The target is an ester cyclase from the Terrabacteria group.

Target sequence: MPDTELERNKAVVRRMVDEVLNEGRLDAIDELYAPALAAGARRWIAPFRASFPDMHMDVVDLIAEGDKVVGRFTCSGTHLGEWLRDAPTGRRFEKVDEVYIFRLRAGRIIHAWGIEDTLGRLEQLGLR

Starting nanobody, numbered sequentially along its chain: QVQLVESGGGLVQAGDSLRLSCAASGLTGTITVVGWFRQAPGREREFVASIAVDTDTTYGTDSVKGRFAISRDNAKNTMYLQMNSLKPEDTAVYYCAAVIKSSSGINTLYWGQGTQVTVSS

Modelled complex:
């Protein structure tokens, strides 16, 4: 049954990208994340969207195995709010790489780990 | 096609007030953020102020804090920048900007053509 469950797990991650990150439907967090992670997800996502309100995450790759989904993403946005103590510059970053490993149980994200190219984002915004 | 048109610029004296307007037309989506930027001669365009539509949360750059206020009229798709206690260093071309979310969910930043504000000492 791995193919069907793997596809369902990838669909959860794709919904998180599309609905929460790109469309700003923060209430969808309660559908897509385990309750233990929901508050943390809001604490991370809501301020980022306030800093970059036109943010867009592209899914480059989704790879599923077992209870895990690995996502390779690129993120773009315009610096229109405070971020990392820097006042908004109005500059745009494009295609900043992000990689995350999610674990899922019963159609919900129960763990996330990831790396983002924050230095690249800072350089594009003229902040480094 | 989306158009943003600024108005209300002009020549004023230091200490004066001025109100800029930005009218949006041709919308094929939902405005989610509106803002003002400015560009002085020989300088890069810099952020002035913005407002997030869904929360009415405002941001402003430090150099204008307490002097400039951003607001909007939802019924008219019009945004305003009230500029008080103007200084010569506020002299710039002021640009309106808006983030518009399309029906397909894509957010795009649009720019106006700008209005000149000149503050003489």
């Amino acid at each position: 049954m791995p193919d069907t469950e793997l596809e369902r797990n990838k669909a959860v991650v794709r919904r998180m990208v599309d609905e929460v990150l790109n469309e700003g439907r923060l209430d969808a967090i309660d559908e897509l994340y385990a309750p233990a992670l929901a508050a943390g997800a809001r604490r991370w996502i809501a301020p980022f969207r306030a800093s970059f309100p036109d943010m867009h995450m592209d899914v480059v790759d989704l790879i599923a195995e077992g209870d895990k989904v690995v996502g390779r993403f690129t993120c773009s946005g315009t610096h229109l709010g405070e971020w990392l103590r820097d006042a908004p510059t109005g500059r745009r970053f494009e295609k900043v790489d992000e990689v995350y490993i999610f674990r899922l149980r019963a159609g919900r994200i129960i763990h996330a780990w990831g790396i983002e190219d924050t230095l690249g984002r800072l350089e594009q915004l003229g902040l480094r | 096609q989306v158009q943003l048109v600024e108005s209300g610029g002009g020549l004023v004296q230091a200490g004066d007030s001025l109100r800029l307007s930005c009218a949006a037309s041709g919308l094929t989506g939902t405005i989610t953020v509106v803002g003002w930027f400015r560009q002085a001669p020989g300088r890069e365009r810099e952020f002035v102020a913005s407002i997030a539509v869904d929360t009415d949360t405002t941001y402003g750059t430090d150099s204008v804090k307490g002097r400039f206020a951003i607001s909007r009229d939802n019924a008219k798709n019009t945004m305003y920048l009230q500029m008080n206690s103007l200084k010569p260093e506020d002299t710039a071309v002021y640009y309106c900007a808006a983030v518009i979310k399309s029906s397909s969910g894509i957010n795009t930043l649009y720019w106006g053509q700008g209005t000149q504000v000149t503050v003489s000492s």

Every structure and outcome here is computed rather than measured, by predicting each complex and scoring its interface.

Q: The starting nanobody cannot be placed reliably on the target, so Asn107, in its CDR3 loop, has no contacts to assign. What does N107S do?

A: It gives a better predicted binder, which becomes the parent for the next step. Ser107 rests against the target's Asp54, although that contact alone does not explain why serine is preferred to asparagine.

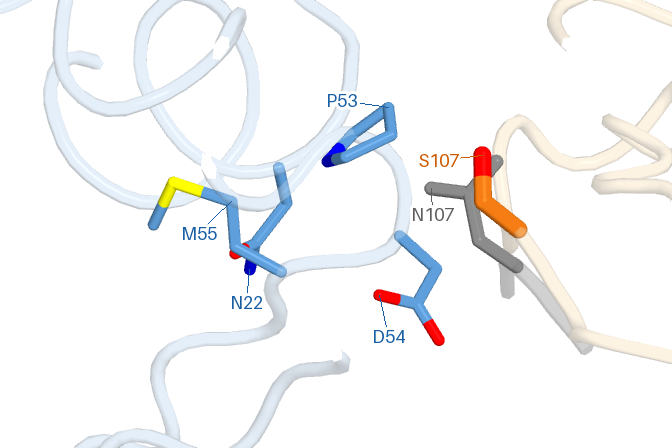
N107S, with the old side chain in gray, the new one in orange, and target residues Asn22, Pro53, Asp54 and Met55 in blue. These views use one predicted model apiece and draw its polar contacts as dashes; the text goes by what most predictions agree on, which may be fewer bonds.

Q: The binder's Ser104, also in CDR3, only grazes the target's Glu23. How does S104P fare?

A: It ranks far worse than the parent, so Ser104 stays. The prediction no longer settles on a binding arrangement. Proline restricts the backbone and removes its amide hydrogen, which may disturb the loop's shape even where contact is light.

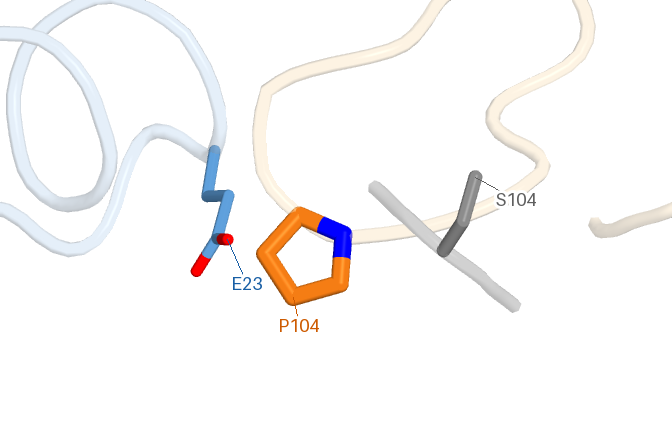
S104P laid onto the parent's pose, beside the target's Glu23.

Q: Thr55, in the binder's CDR2, makes no consistent contact with the target. What follows from T55D?

A: Predicted affinity decreases, and the change is dropped. The nanobody's placement becomes uncertain. The added negative charge could be responsible, but the contacts offer no explanation.

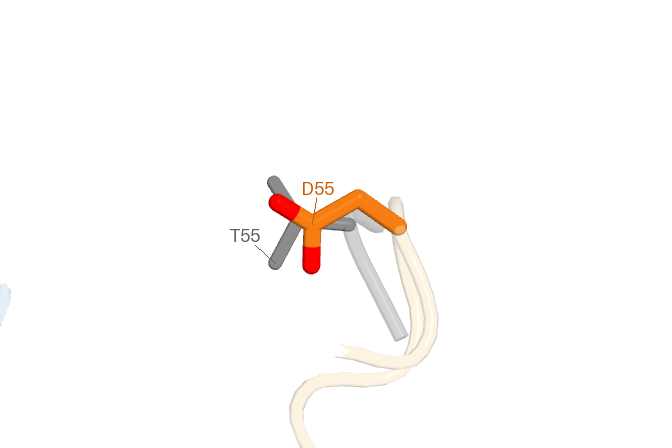
T55D laid onto the parent's pose, with no target residue near enough to draw.

Q: Leu109 in CDR3 lies against the target's Thr78. What is the effect of L109H?

A: The variant is far inferior by the score, and leucine is retained. No dependable complex is predicted. Histidine is flatter and more polar than leucine, so it probably substitutes poorly in a nonpolar contact.

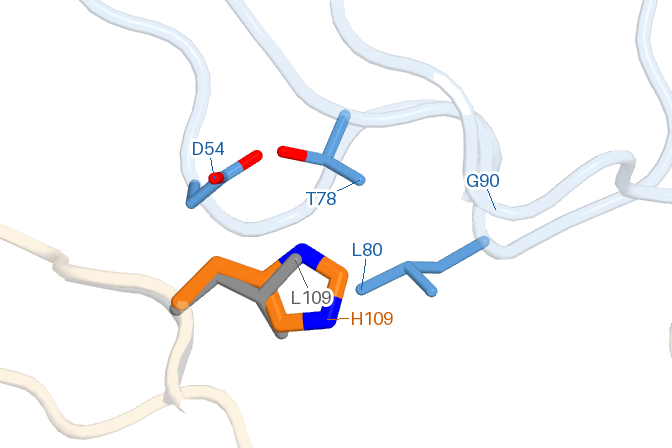
L109H overlaid on the parent's pose, with target residues Asp54, Thr78, Leu80 and Gly90.

Q: The parent's Ser107 touches the target's Asp54. What happens when S107D puts a negative charge there?

A: The design ranks worse, so serine remains. Asp107 forms a salt bridge with the target's Arg49 and still touches Asp54, while the binder's Lys101 now sits close to Arg49. Repulsion between the aspartates, and between lysine and arginine, may outweigh the new attraction.

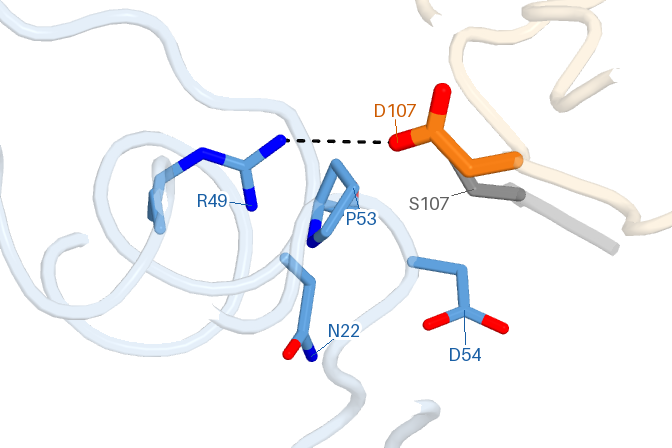
S107D among target residues Asn22, Arg49, Pro53 and Asp54.

Q: L109F puts an aromatic ring where the binder's leucine meets the target's Thr78. How does it compare with the parent?

A: It is a much poorer predicted binder and is discarded. Its position on the target is unresolved. Phenylalanine is hydrophobic yet fares badly like histidine, suggesting that leucine's branched shape matters and that polarity is not the whole story.

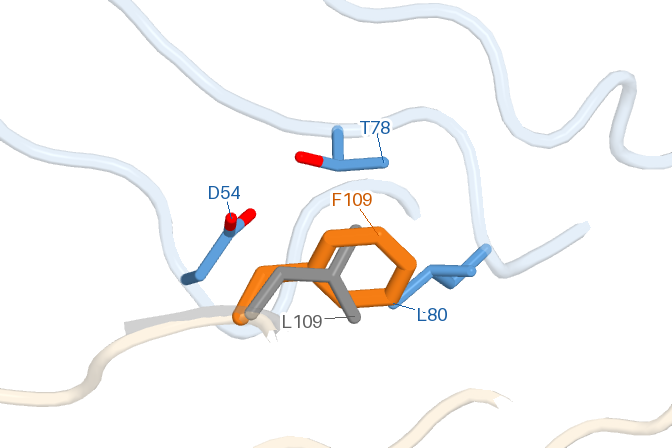
L109F laid onto the parent's pose, near target residues Asp54, Thr78 and Leu80.

Q: Val99 in CDR3 sits against the target's Pro53 and Asp54. What comes of enlarging it with V99F?

A: Predicted affinity decreases sharply, and valine stays. The variant has no trustworthy docking arrangement, perhaps because the ring needs more room than this surface leaves.

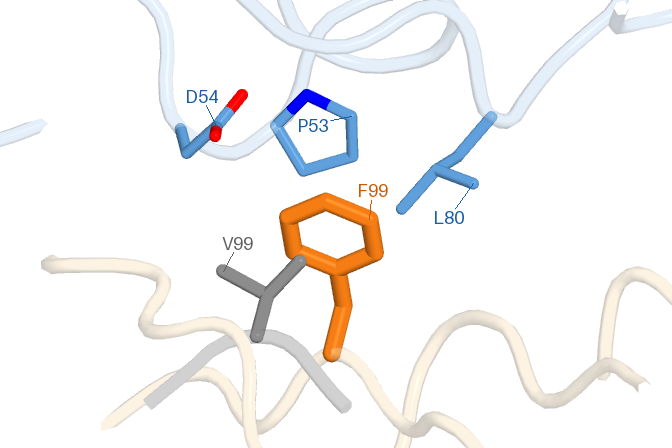
V99F with target residues Pro53, Asp54 and Leu80.

Q: V99G removes the binder side chain that meets the target's Pro53 and Asp54. Where does this step rank?

A: It ranks far worse, leaving the parent unchanged. Again the binding geometry is uncertain. Glycine gives up valine's nonpolar surface and probably loosens the base of CDR3.

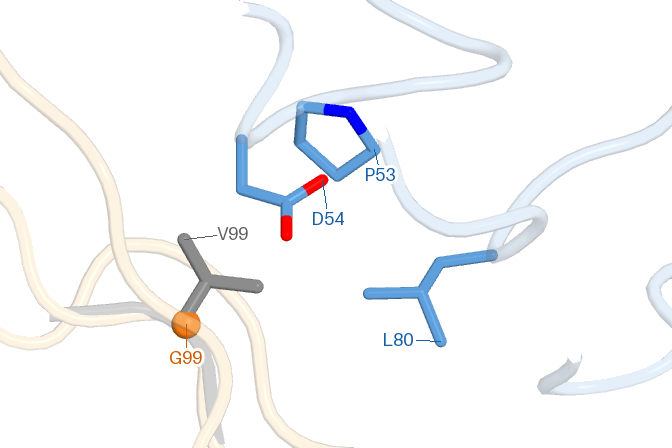
V99G overlaid on the parent's pose, with target residues Pro53, Asp54 and Leu80.

Q: V99T keeps roughly the shape of the binder's valine against the target's Pro53 and Asp54, exchanging a methyl group for a hydroxyl. What is the result?

A: A much poorer predicted binder results, and the change is set aside. The complex cannot be modelled with confidence. Because size hardly changes, the likely cost is burying a polar group, which suggests that this position needs both valine's size and its nonpolar character.

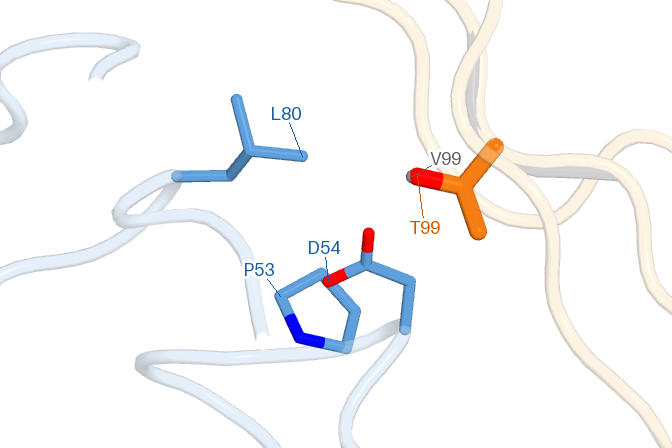
V99T on the parent's pose, beside target residues Pro53, Asp54 and Leu80.

Q: In CDR3, Ser107 contacts the target's Asp54, while Thr108 has no lasting partner on the target. What does S107V/T108Y do?

A: By the score, the pair is far inferior, and neither change is kept. No reliable placement emerges. Losing a polar group at 107 or adding bulk at 108 could each be at fault, and this step cannot separate them.

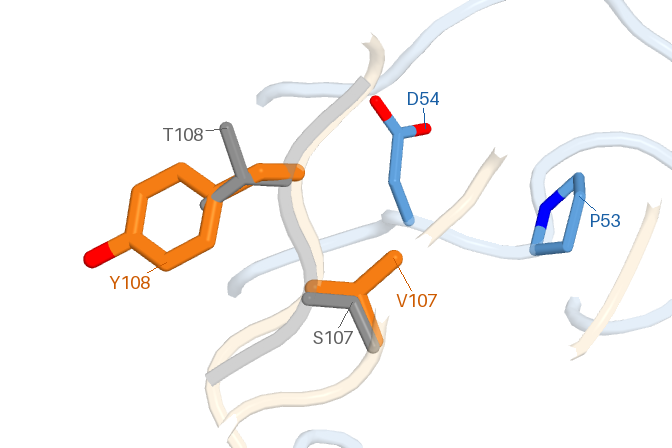
S107V/T108Y laid onto the parent's pose, with target residues Pro53 and Asp54.

Q: Ile106 in CDR3 brushes the target's His56, and its neighbor Ser107 leans on the target's Asp54. How does I106L/S107H fare?

A: Predicted affinity increases, and this design becomes the parent. Leu106 lightly touches the target's Asn22 and His56. His107 lies against the target's Glu23 and hydrogen bonds to Arg49 and to the backbone of Asn22. Histidine may help by reaching these polar partners without aspartate's negative charge, but since the changes arrive together, neither can be credited alone.

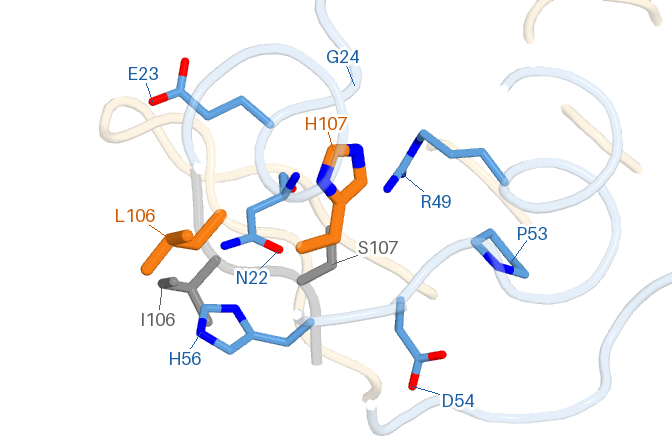
I106L/S107H with target residues including Asn22, Glu23, Arg49, Asp54 and His56.

Q: The new parent's Val99 still rests on the target's Pro53 and Asp54. What if V99K places a positive charge near that aspartate?

A: The variant ranks far worse, so Val99 is carried forward. The predicted arrangement is too uncertain to show any salt bridge. A long, charged side chain probably suits this spot poorly, consistent with a preference for a compact nonpolar one.

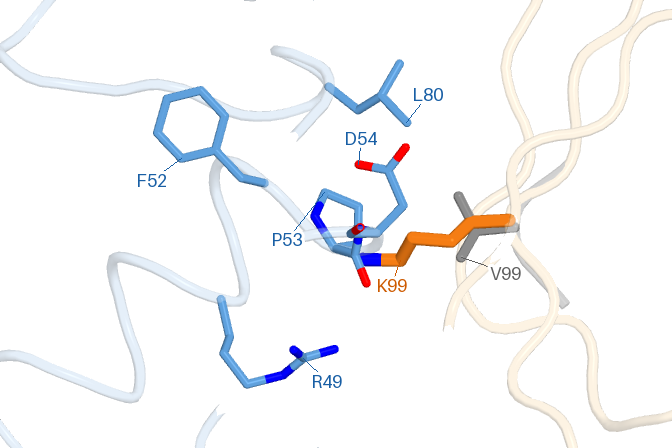
V99K laid onto the parent's pose, with target residues Arg49, Phe52, Pro53, Asp54 and Leu80.

Q: Tyr59 in CDR2 lies along the target's Gly81, Glu82 and Pro88. What is the effect of Y59R?

A: There is a large decrease in predicted affinity, and tyrosine stays. The nanobody loses its well-defined placement. Arginine could in principle pair with Glu82, but the ring's broad contact with glycine and proline may matter more.

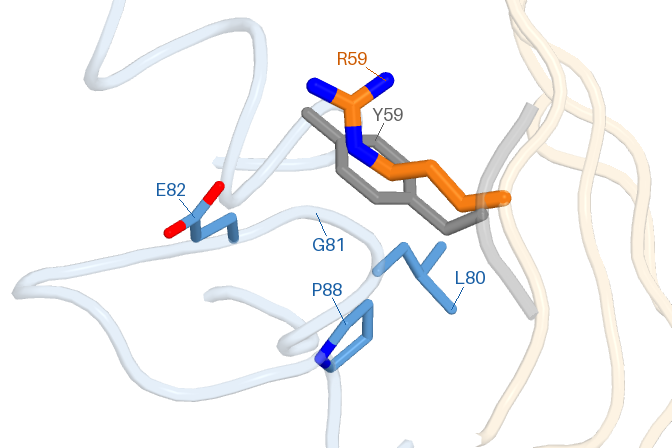
Y59R overlaid on the parent's pose, with target residues Leu80, Gly81, Glu82 and Pro88.

Q: Val33, in the binder's CDR1, contacts the target's Pro53. What follows from V33Y?

A: The design is far superior by the score and becomes the parent. Tyr33 keeps the Pro53 contact, extends to the target's Leu80 and hydrogen bonds to that residue's backbone. Elsewhere, the binder's Phe37 now meets the target's Pro88 and its Leu109 meets Leu80, while its Phe47 loses touch with the target's Thr89. The ring probably fills space that valine leaves open, with the hydroxyl holding it in position.

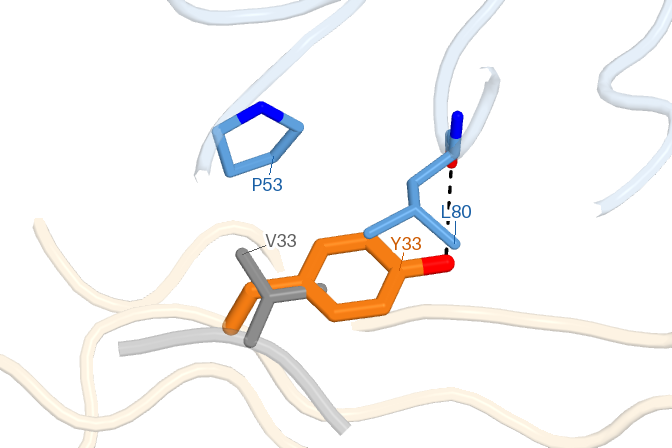
V33Y beside target residues Pro53 and Leu80.

Q: The parent's Tyr33 spans the target's Pro53 and Leu80 and hydrogen bonds to the Leu80 backbone. What does Y33G do?

A: It makes a much poorer predicted binder, so Tyr33 is retained. Gly33 only skims Pro53. The binder's Phe37, His107 and Leu109 also lose their contacts with the target's Pro88, Asp54 and Leu80, respectively, suggesting that tyrosine helps seat the wider interface.

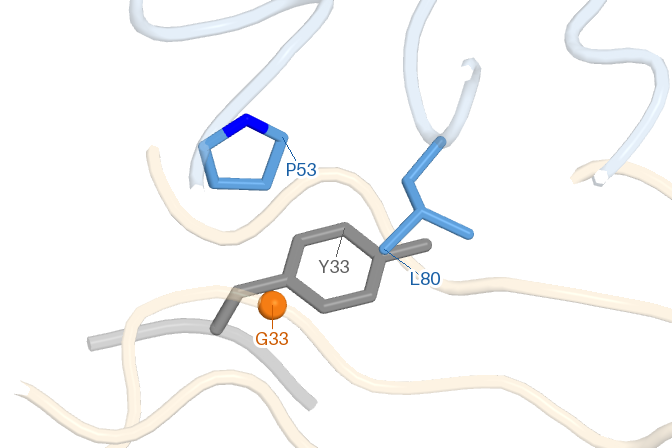
Y33G beside target residues Pro53 and Leu80.

The best design overall carries V33Y/I106L/N107H relative to the starting nanobody and ranks far better than it.

Final sequence: QVQLVESGGGLVQAGDSLRLSCAASGLTGTITYVGWFRQAPGREREFVASIAVDTDTTYGTDSVKGRFAISRDNAKNTMYLQMNSLKPEDTAVYYCAAVIKSSSGLHTLYWGQGTQVTVSS

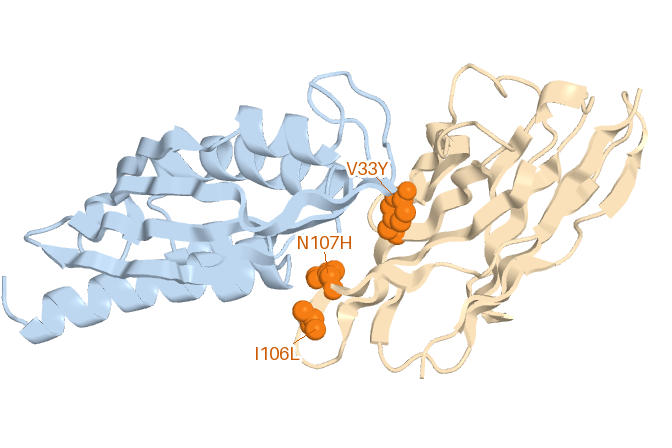
The whole final complex, with the target in pale blue, the binder in pale orange and the side chains that differ from the start as orange spheres.

Against this target, the predictions favor a binder that closely covers the nonpolar surfaces of Pro53, Leu80 and Pro88. That means tyrosine at binder position 33, offering both a ring and a hydrogen bond, compact valine at 99 against the target's Pro53 and Asp54, and leucine at 109 against its Thr78 and Leu80. The framework's Phe37 and Phe47 cover Pro88, though neither is varied here. At binder position 59, tyrosine is preferred to arginine, even though it is not among the final design's interface contacts.

For the target's polar residues, the predictions favor His107, introduced together with Leu106, hydrogen bonding to Arg49 and the Asn22 backbone. In the final model, the binder's Lys101 also bonds to the target's Glu23 backbone, and its Glu44 forms a salt bridge with the target's Arg91.

In the binder, the predictions disfavor glycine at 33, rings at 109, and bulky, polar or absent side chains at 99. They also weigh against proline at 104, the S107V/T108Y pair, and aspartate at 55 or 107, where even the salt bridge made by Asp107 is not enough to improve the design.